Side-chain swaps in a nanobody directed at YcgR

The surface that this nanobody covers on the flagellar brake protein YcgR, from an unclassified Roseateles, consists of a strand edge and two neighbouring loops, where nonpolar side chains lie among charged ones. None of the binders described here has been made or assayed, so all structures and effects on binding are predictions.

Target sequence: MSEPRPPRTLKSRAVNAGEFRVDSPPEIHALLEELVRTQARLQLSTPEGAGLQTRLWSVDSAGGVLSLDAGSDRDALAPLLASAELTALAYLDNIRLQFDLDGLVLVSDDSDACLRAELPRLIYRFQRRQAYRVQPTTSLYPVVSLRHPAIADMHLRLRVLDVSAGGLALLLPRDVPPIEPGLVLAGVVVELDRDSRFEVQLRLQHIGAPGPQGSQIGCQFVELSPMAARALHVYIDQTQKRRRLLAKR

Starting nanobody: QVQLVESGGGLVQAGGSLRLSCAASGRTISDYTMGWFRQAPGKEREFVAVVSSSGGSTDYAHSVKGRFTISRDNAKNTVYLQMNSLKPEDTAVYYCAVQPFYVEGGSRTYWGQGTQVTVSS

This is the structural model for those sequences.
Amino acid sequence: MSEPRPPRTLKSRAVNAGEFRVDSPPEIHALLEELVRTQARLQLSTPEGAGLQTRLWSVDSAGGVLSLDAGSDRDALAPLLASAELTALAYLDNIRLQFDLDGLVLVSDDSDACLRAELPRLIYRFQRRQAYRVQPTTSLYPVVSLRHPAIADMHLRLRVLDVSAGGLALLLPRDVPPIEPGLVLAGVVVELDRDSRFEVQLRLQHIGAPGPQGSQIGCQFVELSPMAARALHVYIDQTQKRRRLLAKR
Amino acid sequence: QVQLVESGGGLVQAGGSLRLSCAASGRTISDYTMGWFRQAPGKEREFVAVVSSSGGSTDYAHSVKGRFTISRDNAKNTVYLQMNSLKPEDTAVYYCAVQPFYVEGGSRTYWGQGTQVTVSS
């Protein structure tokens, strides 16, 4: 009843995908060569749920092809080879790379086999959000509401000091009884702004030294729903952009 | 507009006991969470114990758990702290506190003037 509106699909909220597009051939080649150089794990998947964990062996920009490790389980290859759509996912440090593979074939001779596919013309490059923290730009939001775990009739509405994809820091006022580290707090409501809220469990990780306004408590989200994770991602991106604009003024 | 008056402090030898009382006036405390905090010289005020408005739930700082007991008598508008097996580390000014049922940002806790507890070794 308190939800402001039915959510549209979270994928429709992946606004401005153009910010993540890499379609320059030299830049695409450089990213792919880095995957080869680091021997990064590459997860292939089909819309039907079939998958293969592999790695990129070579990039031939002049020939317009890639080669990949075929592995030893040839039965696992059949769904991938039969699929009209194939998506690759890999990580380079704090960067997530995603691209489609076309024309996947198994190339074999008497002693060796590999997978070959067309060079992608587009790679999506996403910053890994779990390690990035943003500070709110207003004092009104975000806020967190919870019952004190030790005192049944004490309801807390706490100021959020920073937010990341994996957790948040809260301000526990100095004259509120402390909350023990290690506890999982159920029934916690996070309000990111006037229009975005979700319920979640928080694990209390640590309590900082008391300051003039209270103690900073660091919390980790316990199993975010897909909708909550998307709302959080949007909030972090928008707040990061807003803070950069304020800093340049 | 509540006033809190603590009593029962004093000088005691290590291993001894004291019972602190906090008499409230100006408002009934039956709807409020009540607590005890303490402040040692040169340190920040720290949590000691808390009791819900009904008395149905309590919590204690780790350093006093098993030695201290908080209780309340809503009919007498009074909160108690029984302190047993006292240690020199318990030396501090002890403050009674009234907290609102709903804590939101700048909600104000009311404090008493405090009572000194000194534990000699």

Numbering runs sequentially along each chain and follows no antibody scheme. The site comprises target residues A150 to R157, P173 to P178, and E180. Each mutant derives from the running best, initially the starting nanobody.

With F101→A in CDR3, the binder is predicted to hold the target more tightly. The phenylalanine lies against target D153 and H155, while its backbone hydrogen-bonds to that of H155. Alanine gives up the side-chain contacts but keeps the backbone bond. The ring thus appears dispensable here, although the contacts do not explain why removing it helps. This mutant becomes the running best.

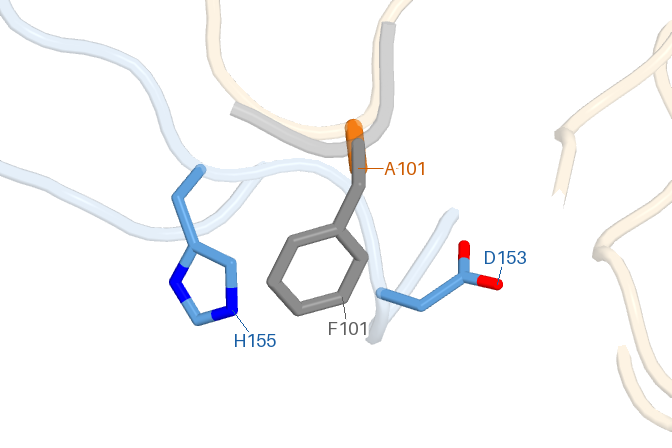
F101→A beside target D153 and H155, with the old side chain in gray, the new one in orange and target residues in blue. Only one of the repeated predictions is pictured each time, with dashes for its possible hydrogen bonds; some don't hold up in repeat predictions, and the text doesn't count them.

P100→D, also in CDR3, is computed to be strongly unfavorable. The proline only grazes target M154, yet the aspartate mutant cannot be placed reliably on the target. Proline may help shape the loop, or a negative charge may be poorly tolerated beside the methionine. P100 stays.

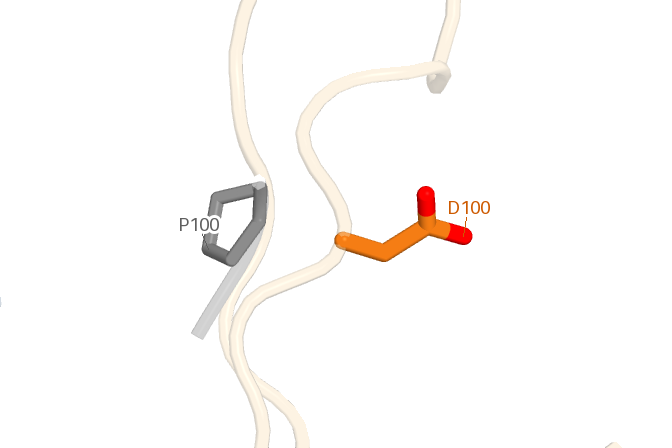
P100→D, with the mutant laid onto the earlier design's pose and no target residue close enough to draw.

The predicted verdict on T58→H in CDR2 is neutral. Threonine and histidine alike only brush target A150 and I151, which suggests that this side chain contributes little to the interface. The running best is unchanged.

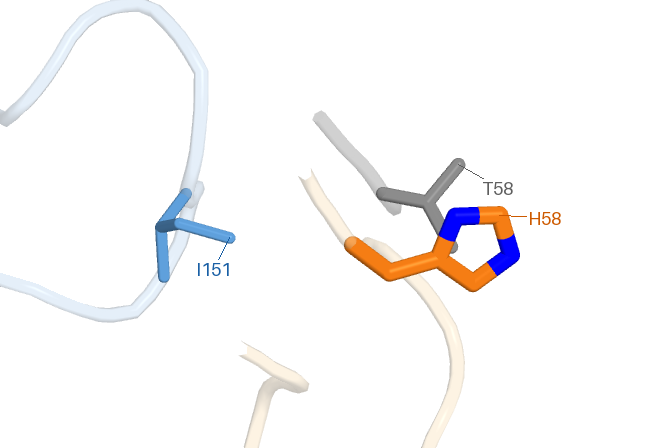
T58→H near target I151.

With V50→S in CDR2, the binder is expected to bind much more loosely. Valine rests against target I151 and P177, bridging the two loops, whereas the serine mutant has no dependable modelled pose. A small hydroxyl-bearing side chain probably covers this nonpolar patch poorly, and the swap is discarded.

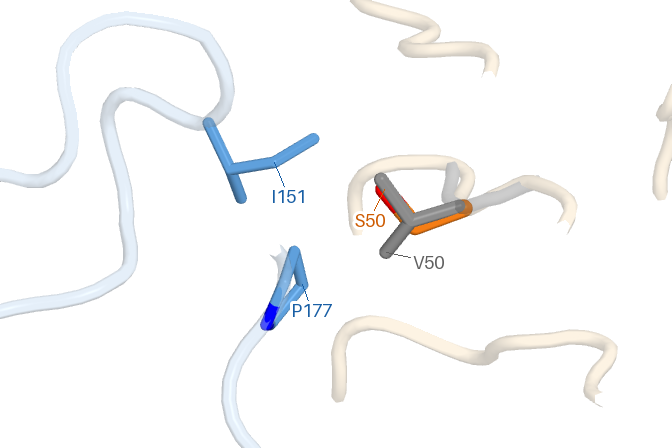
V50→S, laid onto the earlier design's pose, with target I151 and P177.

Q99→I in CDR3 has essentially no effect on predicted binding. Glutamine contacts target M154 and hydrogen-bonds to the backbone of target D175. Isoleucine keeps the first contact and loses the bond, while binder E44 gains contact with target R174. These changes may offset one another, and the running best retains Q99.

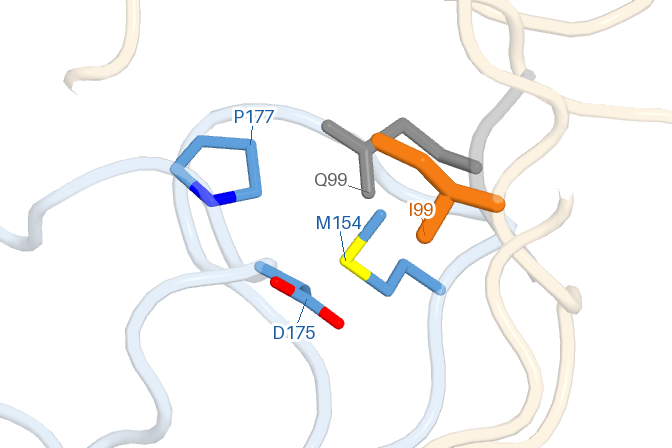
Q99→I among target M154, D175 and P177.

For T58→P, the computed verdict is a large loss. The threonine is marginal to target A150 and I151, but with proline no reliable complex emerges. Because histidine is tolerated here, the likely cause lies in the backbone: proline restricts its geometry and removes an amide hydrogen, which could distort CDR2. T58 stays.

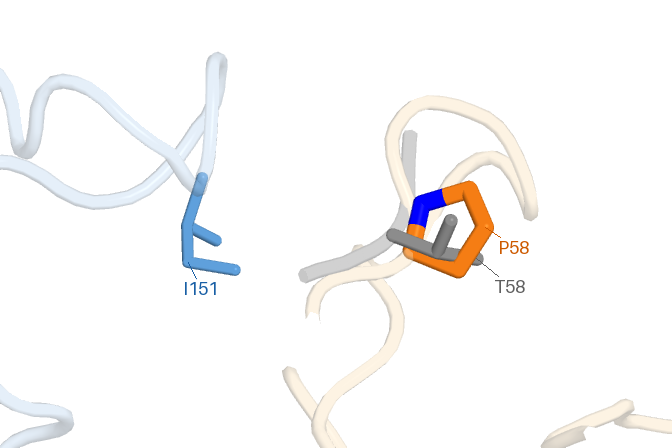
T58→P near target I151.

With S107→R in CDR3, the mutant is predicted to bind much like the running best. Serine hydrogen-bonds to target D175, whereas arginine finds no lasting partner on the target, despite its complementary charge. The serine's bond therefore seems to matter little. The swap is not carried forward.

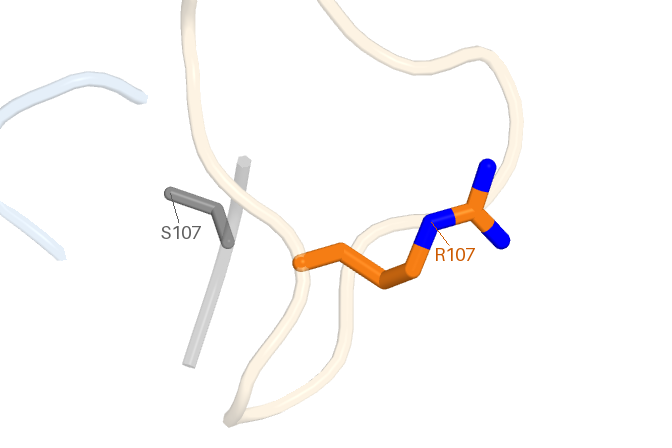
S107→R, with the old binder laid onto the new pose and no target residue close enough to draw.

Q99→E is modelled as highly unfavorable. Glutamine's contact with target M154 and bond to the D175 backbone give way to a complex with no trustworthy pose. Glutamate has nearly the same shape but cannot donate that bond. Since isoleucine also loses the bond without penalty, the likelier problem is a negative charge between the target's methionine and aspartate. The swap is dropped.

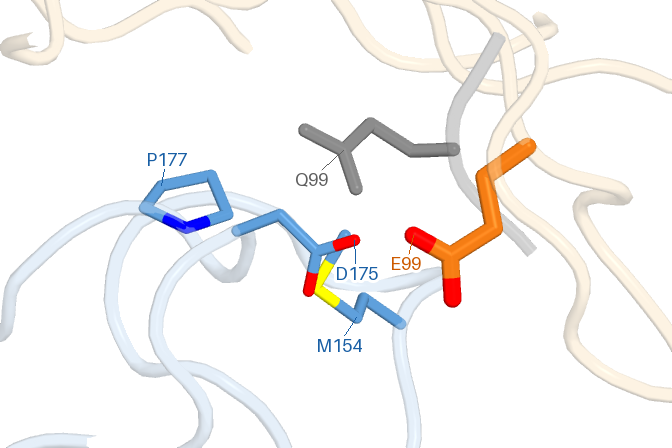
Q99→E, laid onto the earlier design's pose, with target M154, D175 and P177.

The predicted verdict on Q99→F is a gain. Phenylalanine forfeits the bond to target D175 but keeps contact with M154 and also reaches P177. Nearby, binder T109 trades its packing against target D175 for a hydrogen bond to that residue's backbone. The ring plausibly spans a nonpolar gap that isoleucine is too short to cross. F99 joins the running best.

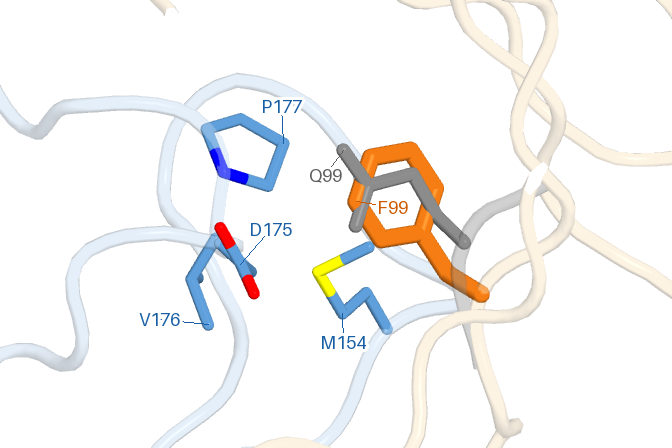
Q99→F among target M154, D175, V176 and P177.

With T33→I in CDR1, the binder is expected to bind more tightly. Threonine hydrogen-bonds to target D153 and touches M154. Isoleucine loses the bond but fits against both residues and target I151, and binder F99 now also meets target V176. A more continuous nonpolar cluster seems to outweigh the lost polar contact. I33 is carried forward.

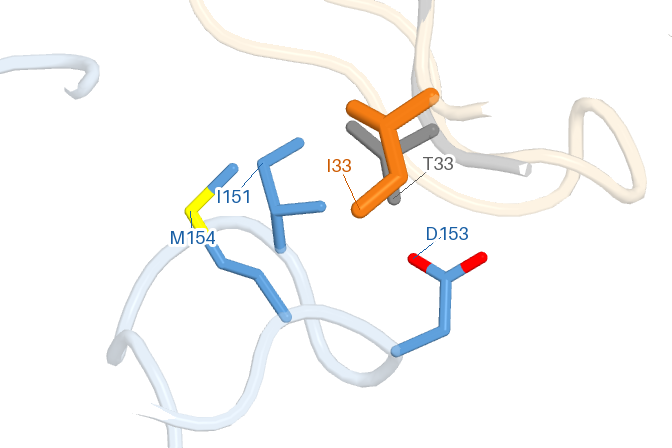
T33→I beside target I151, D153 and M154.

Together, T58→V, F99→Y, Y102→L and V103→H have no appreciable effect on computed binding. Binder V58 remains peripheral, and L102 leans on target H155 as the tyrosine does. Y99 exchanges contact with target V176 for contact with D175 and a bond to its backbone. H103 keeps the backbone bonds to target H155 and R157, loses M154, and also bonds to D175. Elsewhere, binder E44 and R45 gain contacts with target R174, but binder A101 loses its backbone bond to H155. Gains and losses may cancel, though no single swap can be judged, and none is kept.

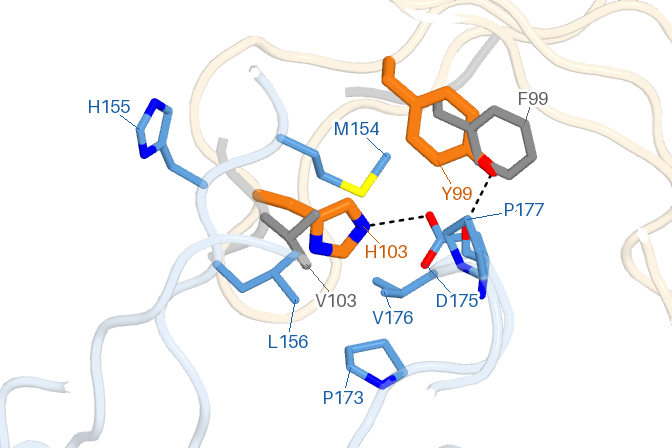
V103→H and F99→Y with target M154, H155, L156, P173, D175, V176 and P177.

For I33→L, the modelled verdict is a large loss. Leucine still touches target I151 and M154 but no longer D153. Binder S53 also loses its backbone bond to D153, and F99 its contact with target V176, although binder E104 gains a salt bridge with target R157. The two isomers are similarly hydrophobic, so shape is the probable cause: isoleucine, like threonine, branches next to the backbone, and leucine branches farther out. I33 stays.

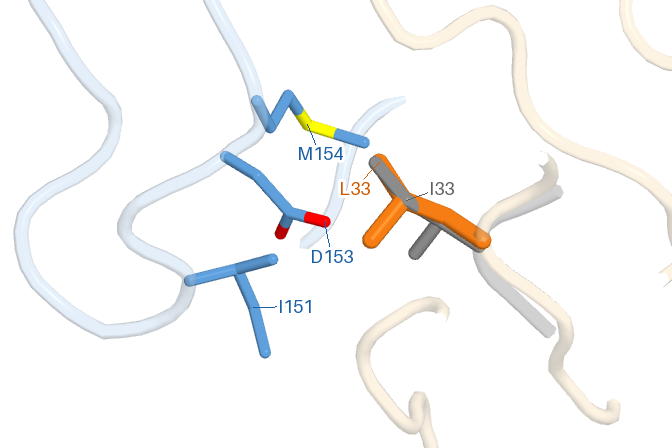
I33→L beside target I151, D153 and M154.

With V50→L, S52→A, S53→G and Y102→W combined, the binder is predicted to bind far more loosely. In the running best, V50 sits on target I151 and P177, S52 skims I151 and D153, S53 hydrogen-bonds to D153, and Y102 lies against H155. The mutant has no convincing pose. Crowding at position 50 or removal of the S53 hydroxyl could be responsible, but the swaps cannot be separated, and all are discarded.

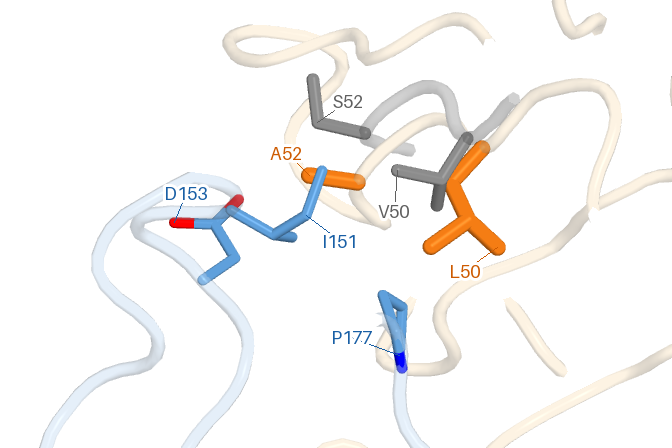
V50→L and S52→A with target I151, D153 and P177.

The combination of A101→F, Y102→T, E104→S and R108→H is computed to be favorable. The restored F101 keeps the backbone bond to target H155 and adds contact with D153. The smaller T102 and S104 largely withdraw from target H155 and R157, respectively, and binder position 108 has no stable target contact before or after. Binder F99 loses target V176, and T109 loses its bond to the D175 backbone. These contacts do not readily explain the gain, which belongs to the set as a whole. All four swaps are kept.

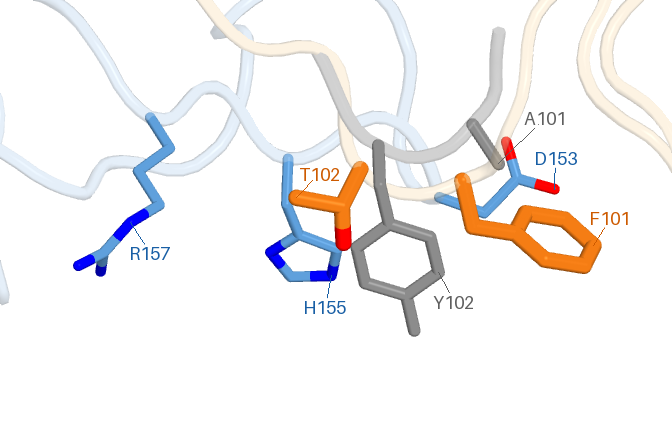
A101→F and Y102→T with target D153, H155 and R157.

This last mutant is the best design overall, with a confidently modelled interface and much better predicted binding than the start. It differs from the start by T33→I, Q99→F, Y102→T, E104→S and R108→H.

Final sequence: QVQLVESGGGLVQAGGSLRLSCAASGRTISDYIMGWFRQAPGKEREFVAVVSSSGGSTDYAHSVKGRFTISRDNAKNTVYLQMNSLKPEDTAVYYCAVFPFTVSGGSHTYWGQGTQVTVSS

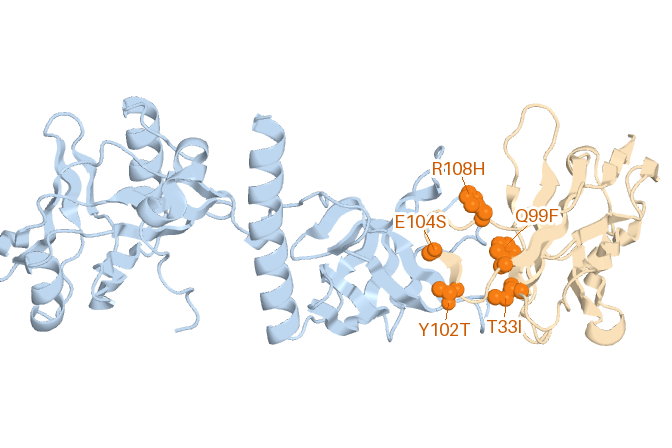
The whole final complex, with the target in pale blue, the binder in pale orange and side chains that differ from the start as orange spheres.

Against this target, the predictions favor a binder that covers the nonpolar patch of I151, M154 and P177 with well-fitted hydrophobic side chains: isoleucine at binder position 33, valine at 50 and phenylalanine at 99. Around this core, the backbone of binder residues 101 and 103 pairs with the target strand at H155 and R157, and binder S53 hydrogen-bonds to target D153. The framework completes the modelled interface, with F47 on target P177 and P178, F37 and W111 on D175, and E44 and R45 forming salt bridges to R174 and D175. Long side chains appear unnecessary at binder positions 102 and 104. The predictions disfavor acidic residues at 99 or 100, serine at 50, proline at 58 and leucine at 33, where hydrophobic character alone does not seem to suffice.